User: The target is a putative nucleic acid-binding Zn-ribbon protein from Chryseobacterium.

Target sequence: MKNHYFAGIFGVSLLFFSLNAKAQMQDVTAMTQQRDVLKLHTELMDRQISLEKEKQNNAKILGKTEGLNSQSERKTDKFSSSDPDSTAKDAKKTAKLLKQTESANRELDKSNNRIANIEGEIKKLQVKLEKLRYTVDIKEK

Starting nanobody, numbered sequentially: QVQLVESGGGLVQAEGSLRLSCLVSGDTRRLRNVGWYRQAPGKQREFVARILSEQTAFYADSVRGRFTISKDNSKKTLYLQMGSLQPEDTAVYYCRLYGSRFYWGQGTQVTVSS

This is the structural model for those sequences.
């Protein structure tokens, strides 16, 4: 076996490996960027689903809050005209209803805040996606 | 201490359009939480529309696709654009700050003739 044949084959193999390694790294880079875009898109979809779920919850809480507000308004009017003998029981029931109404109003406010937080997360993900797509578009020209 | 002033009500023919405005004064943090309600004669007040942000609005099924809620935070004003109005839309329309039992405007009458 000739050493210059072995050296020639080894030299061609090294050049072929170098060219293949560069092509393989470019493919890996493109695949990695595509994966990162897909990850961000998946996270965005997850946040959008969470937003829709919280909107549905928000509408349910609003319905409860408005029902309790209506009851509390009627009860307060009736209480001011109540018979003295029944006033202690009615005052306790009215106070409980007003506390429930206040609690429901706080739940609605908390749900509104959760929606605002999810919207902020969506906006951040959209900015990240636009930056990543812009970078990919420039490199692929 | 919040004040709500509605305007833009009136008489309009069926299929017509009307735009309601609500000026909100006081604590502006609650502008995210302002909406429109209505009360027809002999009925309970009902939800119409509410807006939290430019991207998040809620509508009653009866007005979806016909009414559009919007707001202008710099003017502290809430709007309700009402299109394709029908006689059943006749009601007193109220602006309301969400989460307050007692923050209602005086209301503005909308009357839709057939």
């Amino acid at each position: 076996m000739k050493n210059h044949y072995f050296a020639g084959i080894f030299g061609v193999s090294l050049l072929f490996f170098s060219l293949n390694a560069k092509a393989q790294m470019q493919d890996v880079t493109a695949m990695t960027q595509q994966r990162d875009v897909l990850k961000l898109h998946t996270e965005l979809m997850d946040r959008q689903i969470s937003l829709e779920k919280e909107k549905q919850n928000n509408a349910k809480i609003l319905g409860k809050t408005e029902g309790l507000n209506s009851q509390s308004e009627r009860k307060t009017d009736k209480f001011s005209s109540s018979d003295p003998d029944s006033t202690a029981k009615d005052a306790k029931k009215t106070a409980k209803l007003l506390k429930q109404t206040e609690s429901a109003n706080r739940e609605l406010d908390k749900s509104n805040n959760r929606i605002a937080n999810i919207e902020g997360e969506i906006k951040k993900l959209q900015v990240k996606l636009e930056k990543l797509r812009y970078t990919v578009d420039i490199k692929e020209k | 201490q919040v004040q709500l002033v509605e305007s833009g009500g009136g008489l309009v023919q069926a299929e017509g359009s009307l735009r309601l405005s609500c000026l909100v004064s006081g604590d502006t943090r609650r502008l995210r939480n302002v909406g429109w309600y209505r009360q027809a004669p002999g009925k309970q007040r009902e939800f119409v529309a509410r807006i939290l942000s430019e991207q998040t609005a809620f509508y009653a099924d009866s007005v979806r696709g016909r009414f559009t809620i919007s707001k202008d935070n710099s003017k502290k004003t809430l709007y309700l654009q009402m299109g394709s109005l029908q006689p059943e839309d006749t009601a007193v329309y109220y602006c309301r700050l969400y989460g307050s039992r007692f923050y209602w405007g005086q209301g503005t009458q909308v009357t839709v003739s057939s």

Advisor: All structures and effects on binding here are computed predictions, not measurements.

User: Does S53I with R101K favour binding or disfavour it?

Advisor: The prediction strongly disfavours it. The binder's Ser53, in CDR2, hydrogen-bonds to the target's Glu119, while Arg101 in CDR3 has no stable contact. The mutant has no reliable pose. Bulky isoleucine may fit poorly beside Glu119, though either swap could be responsible.

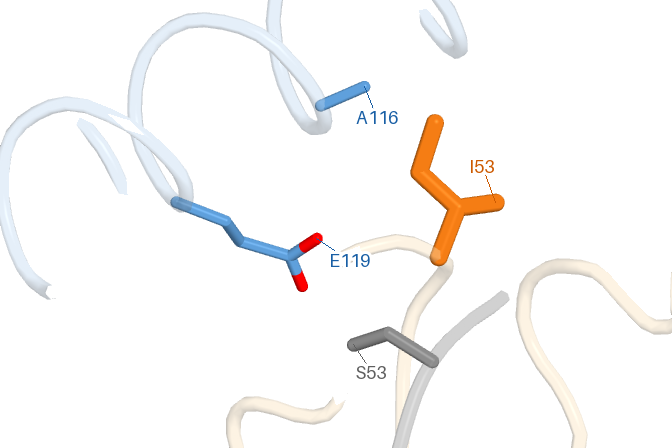
S53I near target Ala116 and Glu119, with the old side chain gray, the new one orange and target residues blue. Here and below, any dashes link polar atoms that lie close in one sampled model; the text goes by what most predictions agree on, which may be fewer bonds.

User: Is the L52D, R96Y mutant a poorer binder than the baseline?

Advisor: Yes, it is predicted to be far poorer. The binder's Leu52 rests against target Asn112 and Ile115, and its Arg96 forms a salt bridge with target Glu66. No convincing complex emerges, perhaps because the swaps put a charge against a hydrophobic surface and remove an ion pair.

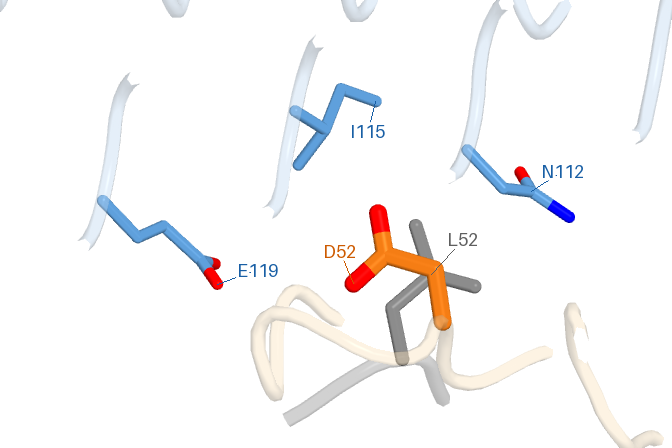
L52D, laid onto the baseline pose, with target Asn112, Ile115 and Glu119.

User: Claim: the L52V, Q55I mutant and the baseline bind about equally. True or false?

Advisor: True, as modelled. Valine keeps leucine's contacts with target Asn112 and Ile115. The binder's Gln55 only grazes target Glu119, and isoleucine sits more closely against it without apparent benefit. The starting design remains the baseline.

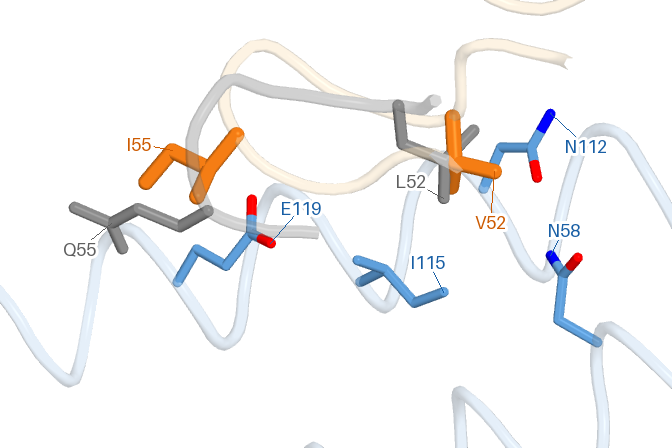
L52V and Q55I with target Asn112, Ile115 and Glu119.

User: If the binder carried T56Y and G99N, would binding get stronger?

Advisor: No, it is expected to weaken sharply. The binder's Thr56 touches target Lys55 and hydrogen-bonds to Glu119, while Gly99 bonds through its backbone to target Asn105. Both swaps add bulk at the interface, which may explain why the mutant finds no dependable pose.

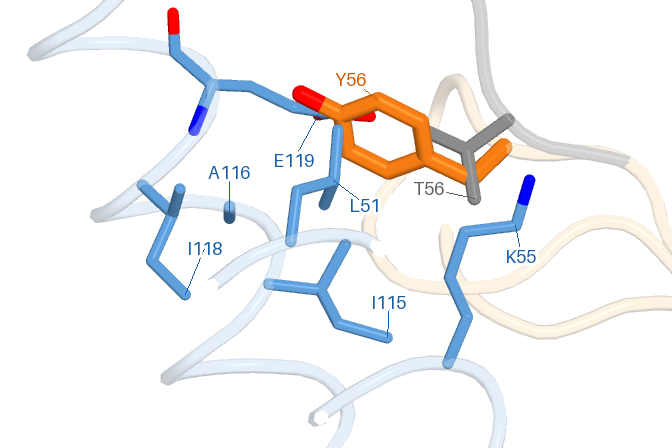
T56Y, laid onto the baseline pose, with target Lys55, Ile115 and Glu119.

User: Is N33D with S53G harmful or helpful to the complex?

Advisor: Helpful, by the prediction, so this becomes the baseline. In CDR1, Asn33's hydrogen bond to target Asn112 fades to a faint touch with aspartate, and Gly53 gives up serine's bond to Glu119. The binder shifts, losing Tyr37's contact with target Glu66 and Gly99's bond to Asn105.

In exchange, the backbones of binder Gln55 and Thr56 bond to Glu119, and that of Ala57 to target Lys55. Glycine may let CDR2 settle against the helix, though neither swap is tested alone.

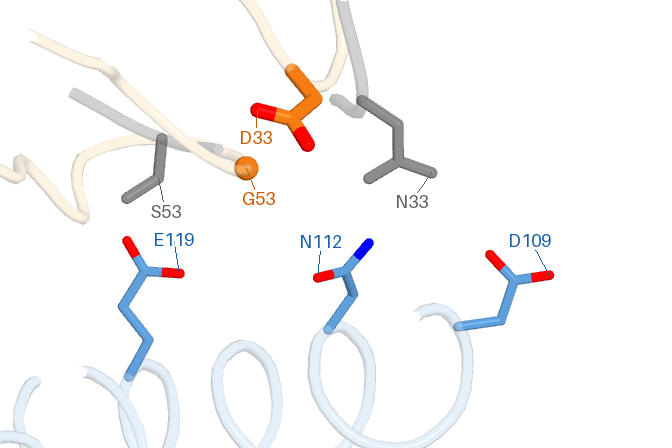
N33D and S53G with target Asp109, Asn112 and Glu119.

User: What are R32Q and F58W likely to do to binding?

Advisor: Likely enhance it, and both carry forward. Binder position 32 has no stable contact before or after. Phe58 lies against target Lys55 and Asn58; tryptophan keeps both, reaches Ile115 and hydrogen-bonds to Lys55's backbone. Its larger ring and NH group plausibly help, but Gln32 may also contribute.

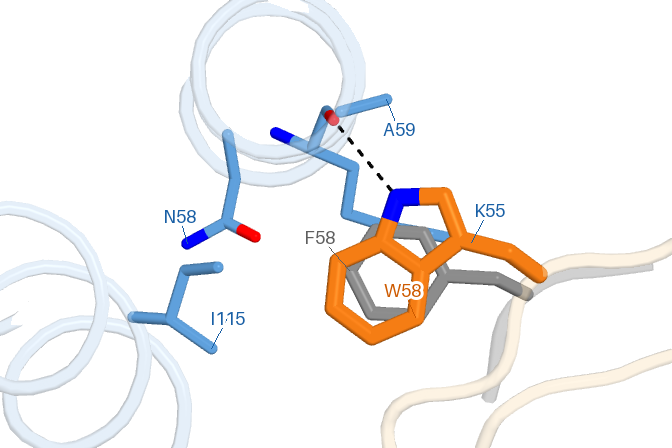
F58W with target Lys55, Asn58 and Ile115.

User: Does R50S with F102W favour binding or disfavour it?

Advisor: It heavily disfavours it in the model. The binder's Arg50, in CDR2, hydrogen-bonds to target Asn58 and leans on Leu62, while Phe102 in CDR3 just brushes target Glu73. The mutant's placement is uncertain. Serine is probably too short to replace arginine, although tryptophan could also interfere.

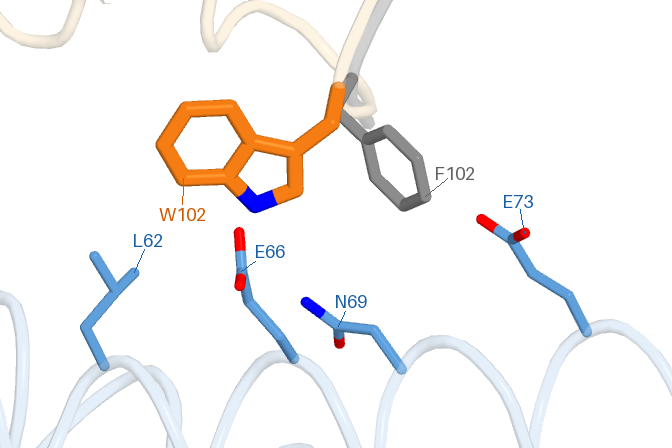
F102W, laid onto the baseline pose, with target Glu66, Asn69 and Glu73.

User: Is the R30V mutant a poorer binder than the baseline?

Advisor: No, it is predicted to be equivalent. Neither arginine nor valine at this CDR1 position holds a contact with the target, and the baseline keeps Arg30.

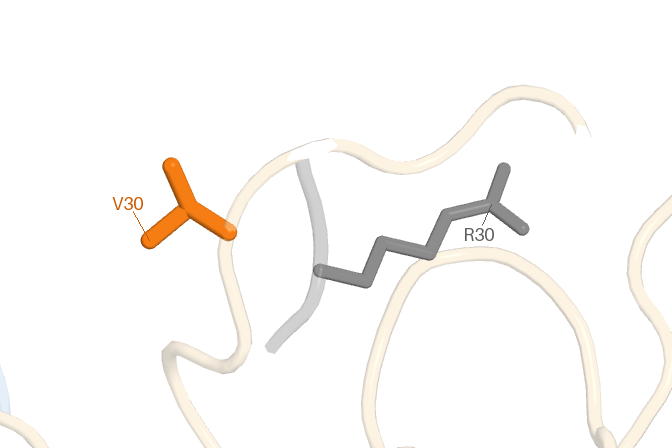
R30V, with the old binder laid onto the new pose and no target residue close enough to draw.

User: Claim: the R50L mutant and the baseline bind about equally. True or false?

Advisor: False; its predicted binding is far worse, with no trustworthy pose. This lone swap shows that the binder's Arg50 matters. Leucine could offer hydrophobic contact to target Leu62, but lacks the reach and polar tip to bond with Asn58.

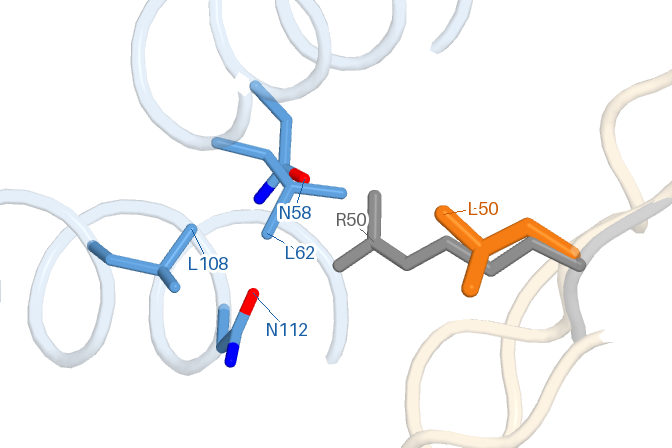
R50L, laid onto the baseline pose, with target Asn58 and Leu62.

User: If the binder carried L52V alone, would binding get stronger?

Advisor: Yes, it is expected to, and this becomes the baseline. Valine still sits against target Asn112 and Ile115. The binder's Asp33 now packs against and hydrogen-bonds to Asn112, and its Glu54 backbone bonds to Glu119, though Trp58 loses its bond to target Lys55.

The smaller side chain may let its neighbours settle closer. Its earlier neutral result came alongside Q55I and on a different baseline, so context seems to matter.

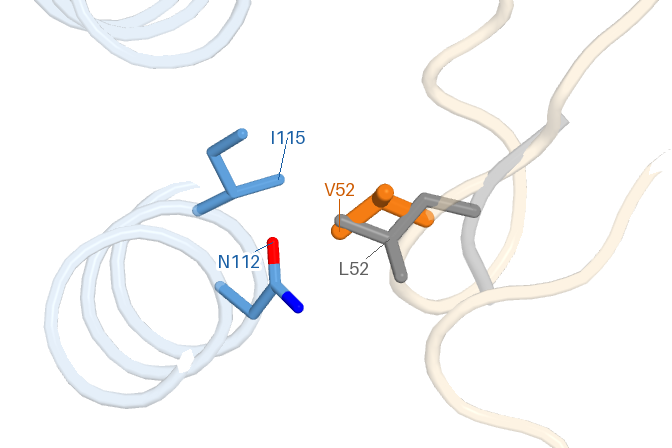
L52V with target Asn112 and Ile115.

User: Is Y98M with S100Y harmful or helpful?

Advisor: Neither; it is modelled as roughly neutral. In CDR3, Met98 takes over tyrosine's contact with target Leu62, and Tyr100 keeps serine's backbone bond to Asn105 while adding contact with Arg106. The binder's Phe102 also gains target Leu62, Thr65 and Asn105. The extra contacts bring no evident gain, and the baseline stands.

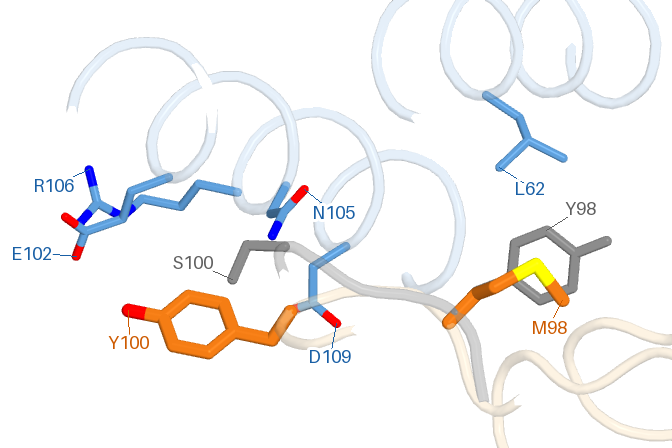
S100Y and Y98M, with the old binder laid onto the new pose, near target Leu62, Asn105 and Arg106.

User: What are R50K and S100L likely to do to binding?

Advisor: Likely diminish it greatly, leaving no credible pose. The binder's Arg50 engages target Asn58 and Leu62, and its Ser100 backbone bonds to Asn105. Since position 100 accepted tyrosine, lysine is the likelier cause: it keeps the charge but lacks arginine's flat, hydrogen-bonding guanidinium group. Leucine is not ruled out.

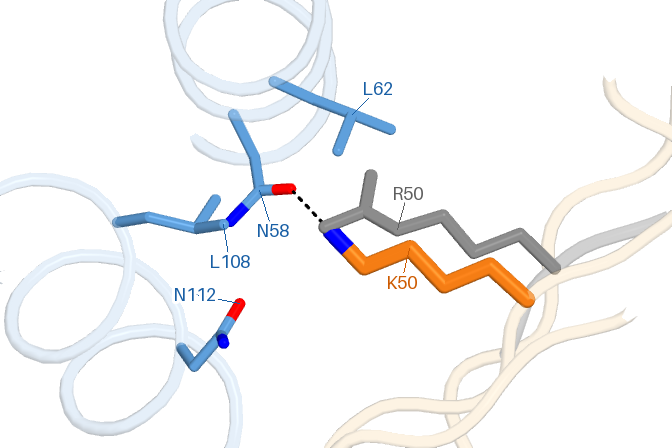
R50K with target Asn58, Leu62 and Asn112.

User: Does T56F with Y98V favour binding or disfavour it?

Advisor: The prediction disfavours it by a wide margin. The binder's Phe56 keeps threonine's contacts with target Lys55 and Ile115 and the backbone bond to Glu119, but has no hydroxyl for the second bond. Binder position 98 moves from target Leu62 to Leu108.

The binder also loses Arg96's salt bridge to Glu66, Ala57's bond to Lys55 and Trp58's contact with Asn58. A new salt bridge from framework Arg45 to target Glu73, and Phe102's contacts with target Thr65 and Glu66, apparently cannot compensate.

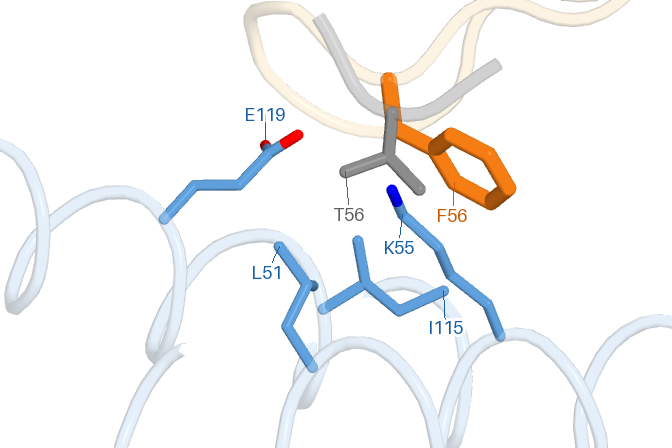
T56F with target Lys55, Ile115 and Glu119.

User: Is the R96D, Y98S mutant a poorer binder than the baseline?

Advisor: Yes, it is predicted to be poorer. The binder's Asp96 loses arginine's salt bridge to target Glu66 and may be repelled, while little Ser98 hardly reaches Leu62, which tyrosine covered. Binder Ser100 also loses its bond to Asn105, although Arg101 gains contact with target Glu73.

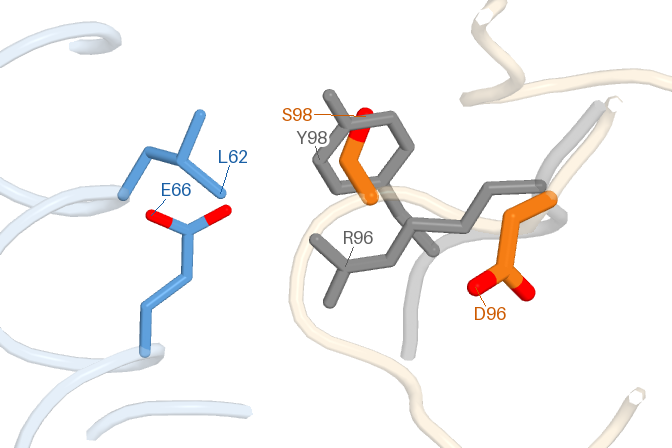
Y98S and R96D with target Leu62 and Glu66.

User: Claim: the R30K, D33L mutant and the baseline bind about equally. True or false?

Advisor: False; modelled binding is much worse, with no settled pose. The binder's Arg30 has no stable contact and tolerated valine, so suspicion falls on Leu33, which cannot reproduce aspartate's hydrogen bond to target Asn112.

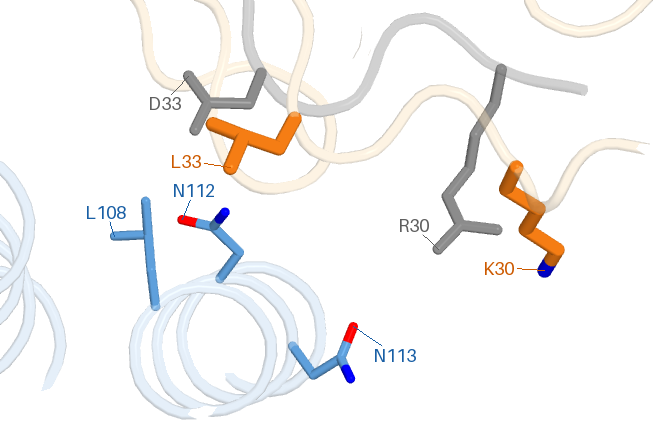
D33L and R30K with target Leu108, Asn112 and Asn113.

User: Which design is best overall?

Advisor: The one carrying R32Q, N33D, L52V, S53G and F58W. It is predicted to bind far better than the start, with a confident interface in which its Gln32 also hydrogen-bonds to target Asn113 and the backbone of Asn112.

Final sequence: QVQLVESGGGLVQAEGSLRLSCLVSGDTRRLQDVGWYRQAPGKQREFVARIVGEQTAWYADSVRGRFTISKDNSKKTLYLQMGSLQPEDTAVYYCRLYGSRFYWGQGTQVTVSS

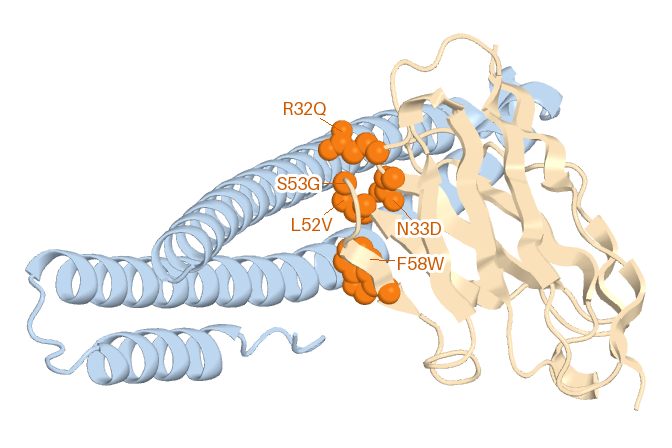
The final complex, with the target pale blue, the binder pale orange and side chains that differ from the start as orange spheres.

User: What does this target want from a binder?

Advisor: The predictions favour a close fit to its helices, led by CDR2. Binder position 50 wants arginine for target Asn58 and Leu62, and 52 a compact valine for Asn112 and Ile115. Gly53, Thr56 and Trp58 suit a loop that bonds to target Glu119 and Lys55, largely through its backbone.

In CDR1, they favour polar residues at 32 and 33, facing target Asn112. In CDR3, they favour Arg96 opposite target Glu66 and a sizeable side chain at 98 against Leu62.

They argue against replacing Arg50 and, less certainly because those swaps come in pairs, against acids at 52 or 96, isoleucine at 53, aromatic rings at 56, leucine at 33 and small residues at 98.